# Interface mutations in a minibinder against a bacterial PIN domain-like protein

The target is a bacterial nucleic acid-binding protein with a PIN-like domain.

Target sequence: MSEPVVSDTGPLITLAKLNLLHLLKQLYGEVLLPQSVHEEAVIEGIRRGFEDAHTLQRFLSQERWEPIEIRHIPDDIASSHLDQGEQESIALALAVDGLLLIDEERGREAARQHGVKVRGTLGVLVHAYRVGLITADQLRFYFGQIEERTDIWISPTLCRRLLHEVLG

Starting binder sequence: MTLKEFLLAFFPDISEEEVEEFLRDNLEDILYFFSDEELAELEKADFEEAEKLFSKPYRQQFLERLRKFAEENR

This is the structural model for those sequences.
Amino acid sequence: MSEPVVSDTGPLITLAKLNLLHLLKQLYGEVLLPQSVHEEAVIEGIRRGFEDAHTLQRFLSQERWEPIEIRHIPDDIASSHLDQGEQESIALALAVDGLLLIDEERGREAARQHGVKVRGTLGVLVHAYRVGLITADQLRFYFGQIEERTDIWISPTLCRRLLHEVLG
Amino acid sequence: MTLKEFLLAFFPDISEEEVEEFLRDNLEDILYFFSDEELAELEKADFEEAEKLFSKPYRQQFLERLRKFAEENR
Repeated sequence: MSEPVVSDTGPLITLAKLNLLHLLKQLYGEVLLPQSVHEEAVIEGIRRGFEDAHTLQRFLSQERWEPIEIRHIPDDIASSHLDQGEQESIALALAVDGLLLIDEERGREAARQHGVKVRGTLGVLVHAYRVGLITADQLRFYFGQIEERTDIWISPTLCRRLLHEVLG
Repeated sequence: MTLKEFLLAFFPDISEEEVEEFLRDNLEDILYFFSDEELAELEKADFEEAEKLFSKPYRQQFLERLRKFAEENR
């Protein structure tokens, strides 16, 4: 009965950096990722020496979430200025009629234009809070970490607005 | 009018509970769509003025997502 969930690179990297990948399993059971997202987030990240890539690799291996080869990308998505991971993520989410986890605004807009529901990393954290997986104090802490860290690129303004609406 | 009030008026056959659940599910995306200034403008607007705020294609797509959400929950 659960809605399929697909992730682009950004949310996987950010959750890995915060050591919160387990929330994806707890919230969604399984998250699908295209081969190009695995290439970028894991293989290229390990080559570049990023610790979050190792964290992600271990998590994906433990959960046996194998990347999915995308054989077809609709022409209007393929002709866009989106990177390969975004194109494959939108195509996969469309094919499975699922939720797409994505932070980058151009990719979010393209997904919306195809009727694909989107949620970013902050939305995943709010969801975890609302179902009781993390406390209000933890939500404030993680939003603070996202605002503070220079290796996480999510709008500080969005962090503050969303936290205010959720916690008051 | 609030966004919730507008959506209830725009879709009279969608329940208050369905609109509330949809808004909760999509809060992050809503804050991406709408600046604080736009939400304040909506608060001052009547229904006709609010409809104009939703004339842009990506905001019309938001309305279609609510319709689809309501259909899937029935």

All structures and binding effects described here are computational predictions, not measurements.

## 1. E28D

Binder E28, in helix 2, forms a salt bridge with target R108, hydrogen-bonds to the backbone of G120 and G123, and lies against L122 and L162. Shortening it to aspartate gives a predicted loss relative to the starting design. No reliable pose emerges, but the shorter side chain probably cannot reach all these partners at once.

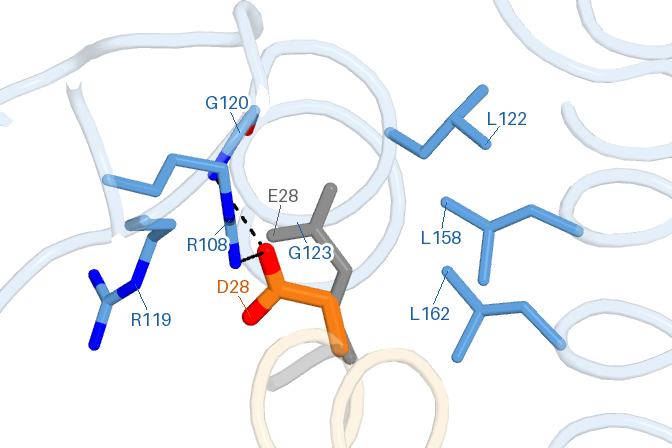
E28D near target R108, G120, L122, G123 and L162, with the old side chain in gray, the new one in orange and target residues in blue. The close-ups each come from a single predicted structure, whose polar contacts are dashed; the text follows the consensus of the predictions, so the two can differ.

## 2. D36K

D36K reverses the charge of a helix 3 residue that pairs with target R161. The design ranks worse than the starting sequence. Its binding mode is uncertain, although trading a salt bridge for repulsion between positive charges is a plausible cause.

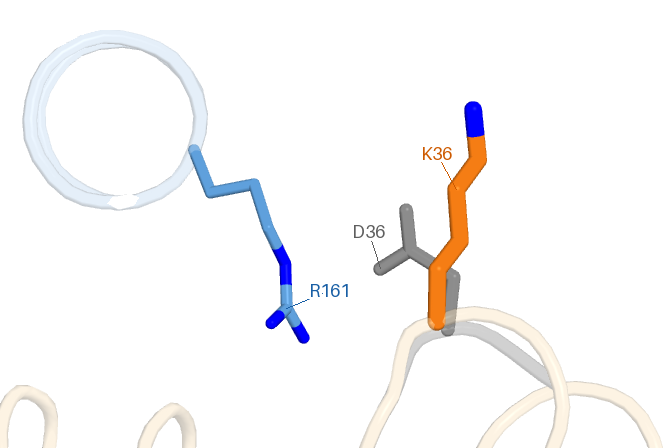
D36K beside target R161.

## 3. Y32W and D36L

Y32W enlarges a helix 2 ring that rests on target E105 and L158, while D36L removes the acid facing target R161. The modelled interaction gets much weaker, with no dependable pose. Crowding, the missing salt bridge or both could be responsible.

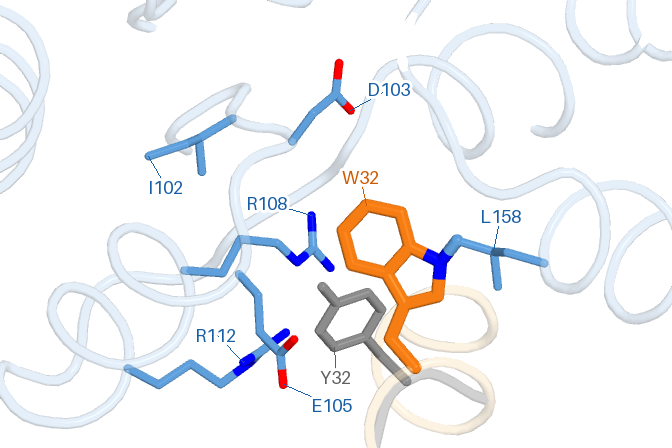
Y32W among target D103, E105, R108, R112 and L158.

## 4. D29L

In helix 2, D29 forms salt bridges with target R108 and R112. Replacing it with leucine is predicted to be severely damaging. The binder cannot be placed with confidence, presumably because leucine, though similar in shape, offers these arginines no countercharge.

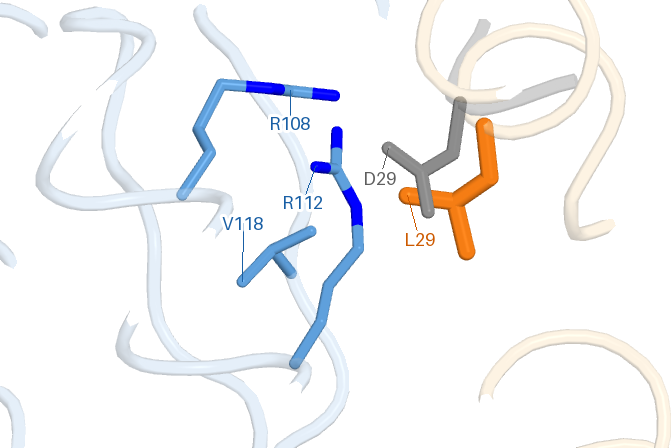
D29L overlaid on the earlier pose, with target R108, R112 and V118.

## 5. E28Y

Tyrosine replaces the glutamate that links target R108 to the backbone of G120 and G123. The result is a large predicted loss. New contacts cannot be assigned, but a bulky, neutral ring seems a poor substitute for a carboxylate that accepts hydrogen bonds next to a positive charge.

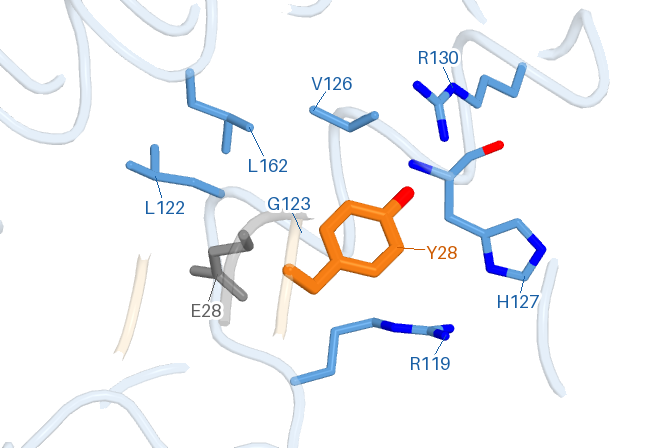
E28Y with target R119, L122, G123, V126, R130 and L162.

## 6. R24K and E28D

This design combines the shorter acid facing target R108 with R24K, at a helix 2 position whose backbone hydrogen-bonds to target R130. It ranks worse, so the starting design remains the current lead. The pose is unresolved, and since E28D is unfavorable alone, no effect can be assigned to R24K.

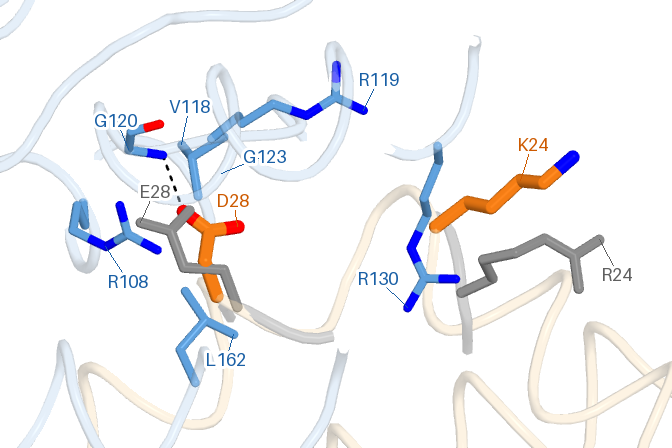
R24K and E28D with target R108, G120, G123, R130 and L162.

## 7. Y32S

Y32S exchanges the ring lying on target E105 and L158 for a small polar side chain. The mutation is expected to enhance affinity, and this design becomes the current lead. S32 hydrogen-bonds to target R108 and R112, and the binder shifts. The backbones of binder M1 and L3 now bond to target R161 and E165, respectively, and binder D36 bonds to target S155. Binder E28 escapes the like charge of target D103, although binder L31 loses its backbone bond to R161. Removing bulk may let the whole binder settle more favorably.

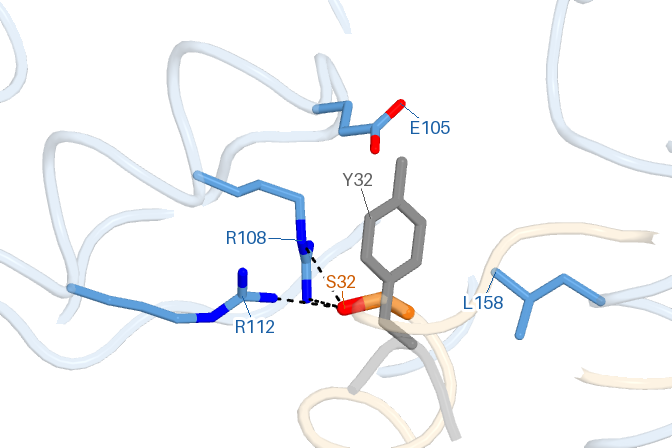
Y32S with target E105, R108, R112 and L158.

## 8. A40E

Glutamate replaces A40, a helix 3 residue with no consistent target contact. The modelled interaction gets stronger, and A40E is carried forward. E40 only grazes target T157, so direct contacts do not explain the gain. Added negative charge near an arginine-rich surface may contribute.

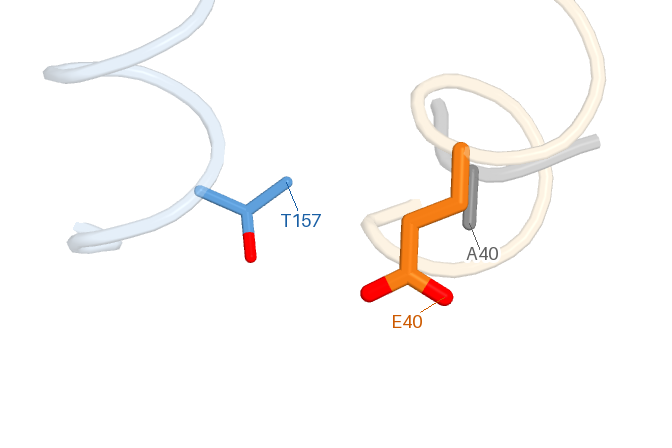
A40E near target T157.

## 9. L3T

L3, in helix 1, hydrogen-bonds to target E165 through its backbone. Threonine here is predicted to be advantageous and joins the current lead. T3 keeps that bond and adds one from its hydroxyl to the same glutamate. This likely secures the binder's N-terminus, outweighing a lost bond between the backbone of binder L39 and target R161.

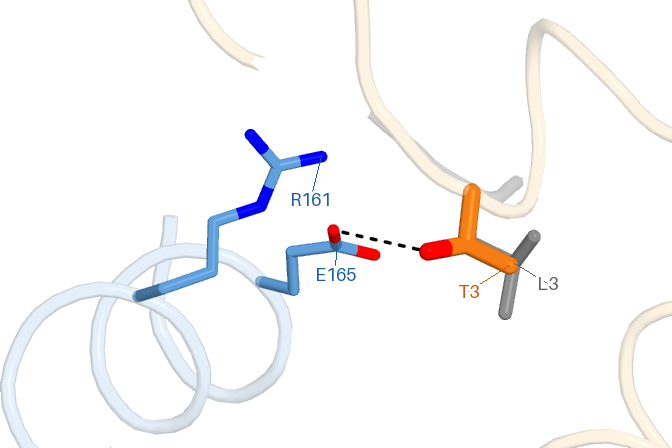
L3T with target R161 and E165.

## 10. D25E

D25E lengthens a helix 2 acid that pairs with target R119. The ranking is essentially unchanged, and the current lead retains D25. E25 makes the same salt bridge, suggesting that the flexible arginine accommodates either length.

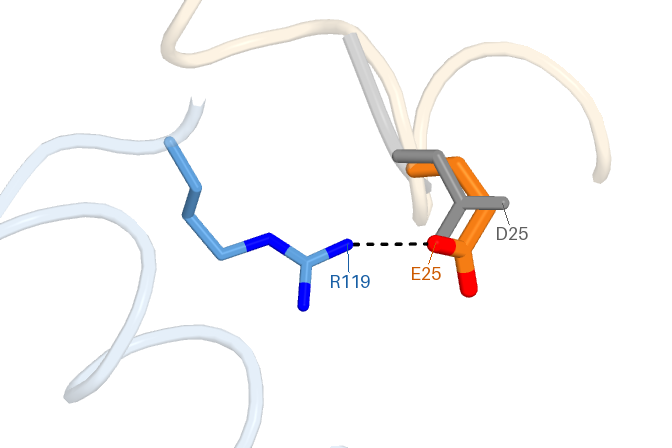
D25E beside target R119.

## 11. F33S and Y58P

F33S removes a helix 2 ring that sits against target R112, and Y58P removes a loop ring that touches target E109. Together they yield a predicted gain, and both are kept. S33 only brushes target E105 and R112, and P58 has no persistent contact. Binder Q61 and F62 now lie against R112, which loses its hydrogen bond to binder S32. The smaller residues may give helix 5 access to this arginine, but their contributions cannot be separated.

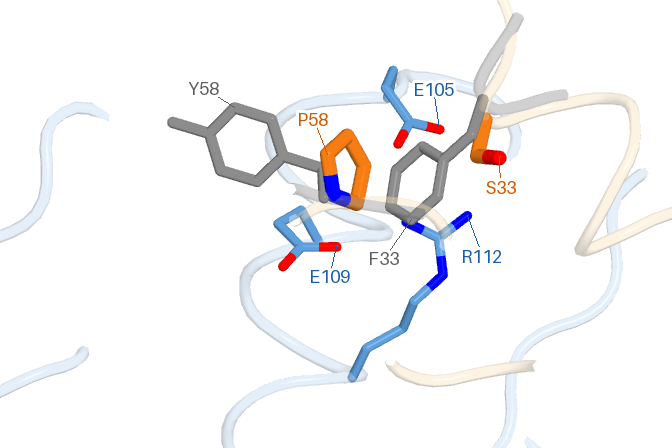
F33S and Y58P with target E105, E109 and R112.

## 12. S33H

Histidine puts a ring back at position 33, where serine makes only marginal contact with target E105 and R112. This is expected to reduce affinity relative to the current lead. H33 rests on R112 and hydrogen-bonds to it, and binder S32 regains its own bond, but binder Q61 and F62 lose contact with the arginine. A ring here may compete with helix 5 for R112, so extra hydrogen bonds need not improve a design.

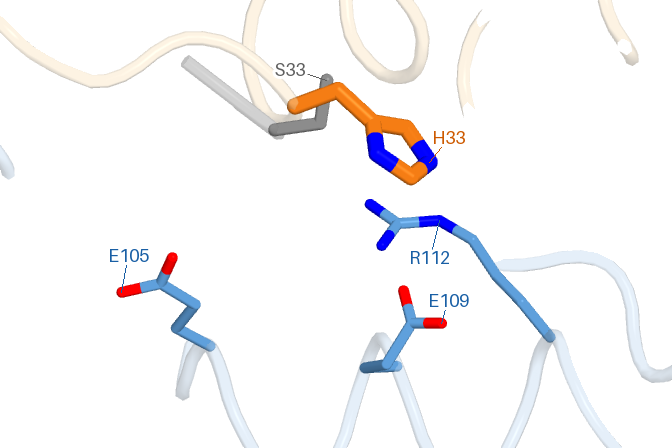
S33H with target E105, E109 and R112.

## 13. Q61M

Q61M substitutes a nonpolar side chain for the helix 5 glutamine lying against target R112. The design ranks far worse than the current lead. M61 makes no stable contact, and the binder's first three residues lose interactions with target R161 and E165. New contacts elsewhere, including a salt bridge from binder E43 to target R160, apparently fail to compensate. Q61 may help maintain an orientation that also suits the N-terminus.

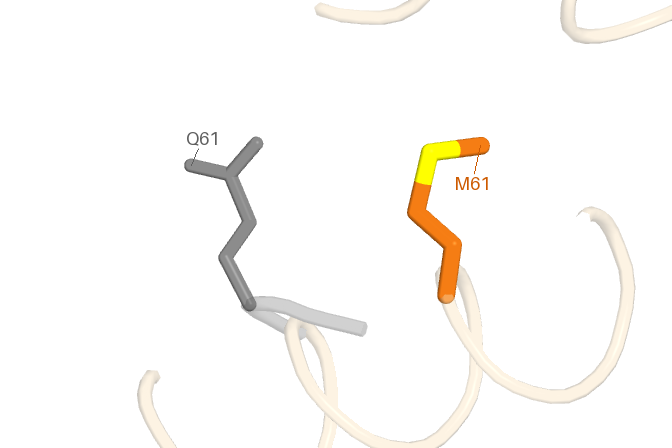
Q61M, with the previous binder overlaid on the new pose and no target residue near enough to draw.

## 14. E28R and L31D

E28R reverses the charge facing target R108, while L31D places an acid where leucine nestles against target R161, L162 and E165. A large predicted loss follows, and no trustworthy pose is obtained. Either mutation might suffice: R28 would be repelled by R108, and D31 would bring a negative charge against nonpolar L162 and acidic E165.

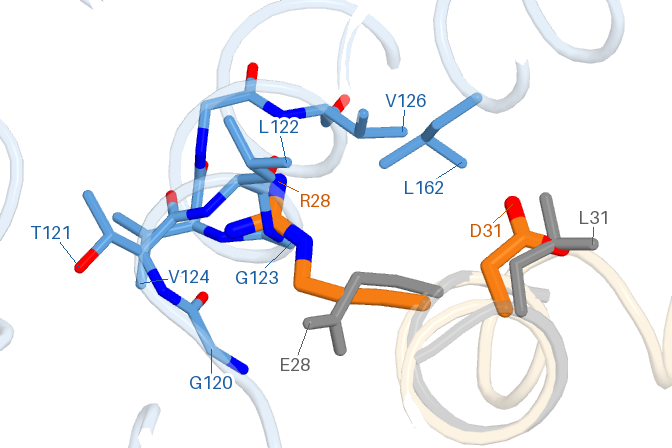
E28R and L31D overlaid on the earlier pose, with target G120 through V126 and L162.

## 15. L39Y

Tyrosine replaces L39, which rests on target T157 and L158 from helix 3. The modelled interaction gets weaker, and the current lead stands. The pose shifts, with Y39 lying against target R161 and E165 and hydrogen-bonding to the latter. The backbones of binder L31, F34 and S35 gain bonds to R161, but binder M1, L27 and E28 each give up an interaction. The larger ring probably fits the leucine's site poorly and displaces the binder.

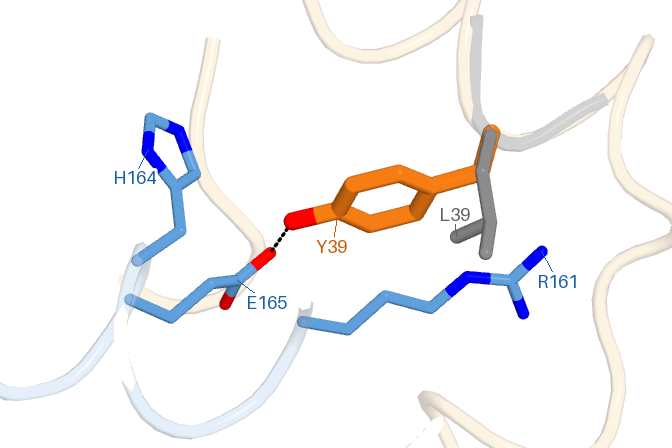
L39Y with target R161, H164 and E165, the previous binder overlaid on the new pose.

## Final design and target preferences

Design 11 is the best overall. It carries L3T, Y32S, F33S, A40E and Y58P, ranks far better than the starting design, and has a confidently predicted interface.

Final binder sequence: MTTKEFLLAFFPDISEEEVEEFLRDNLEDILSSFSDEELEELEKADFEEAEKLFSKPPRQQFLERLRKFAEENR

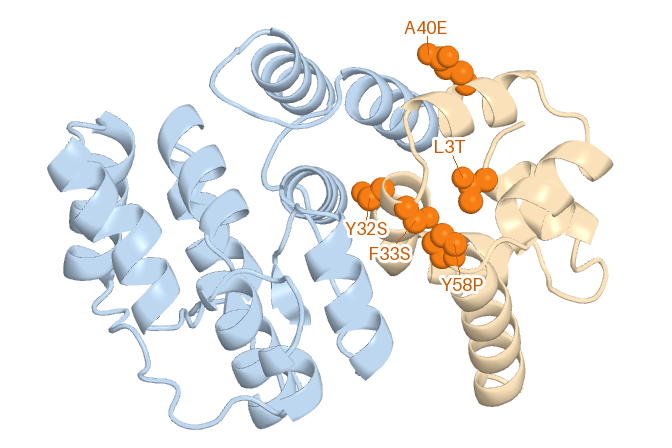
The final complex, with the target in pale blue, the binder in pale orange and the mutated side chains as orange spheres.

The predictions favor a binder that meets this target's arginines with acids: D25 for target R119, E28 for R108, D29 for R108 and R112, and E43 for R161. Position 25 tolerates either acid, whereas position 28 prefers glutamate, which also reaches the target backbone at G120. Binder L27, L31 and L39 supply nonpolar packing around target L158 and L162. Polar residues complete the interface, with binder T3 bonding to target E165, D36 bonding to target S155, and Q61 joining F62 against target R112.

Small side chains are favored at binder positions 32 and 33. The predictions argue against rings at 28, 32, 33 or 39, against removing the acids at 28, 29 or 36, and against methionine at 61.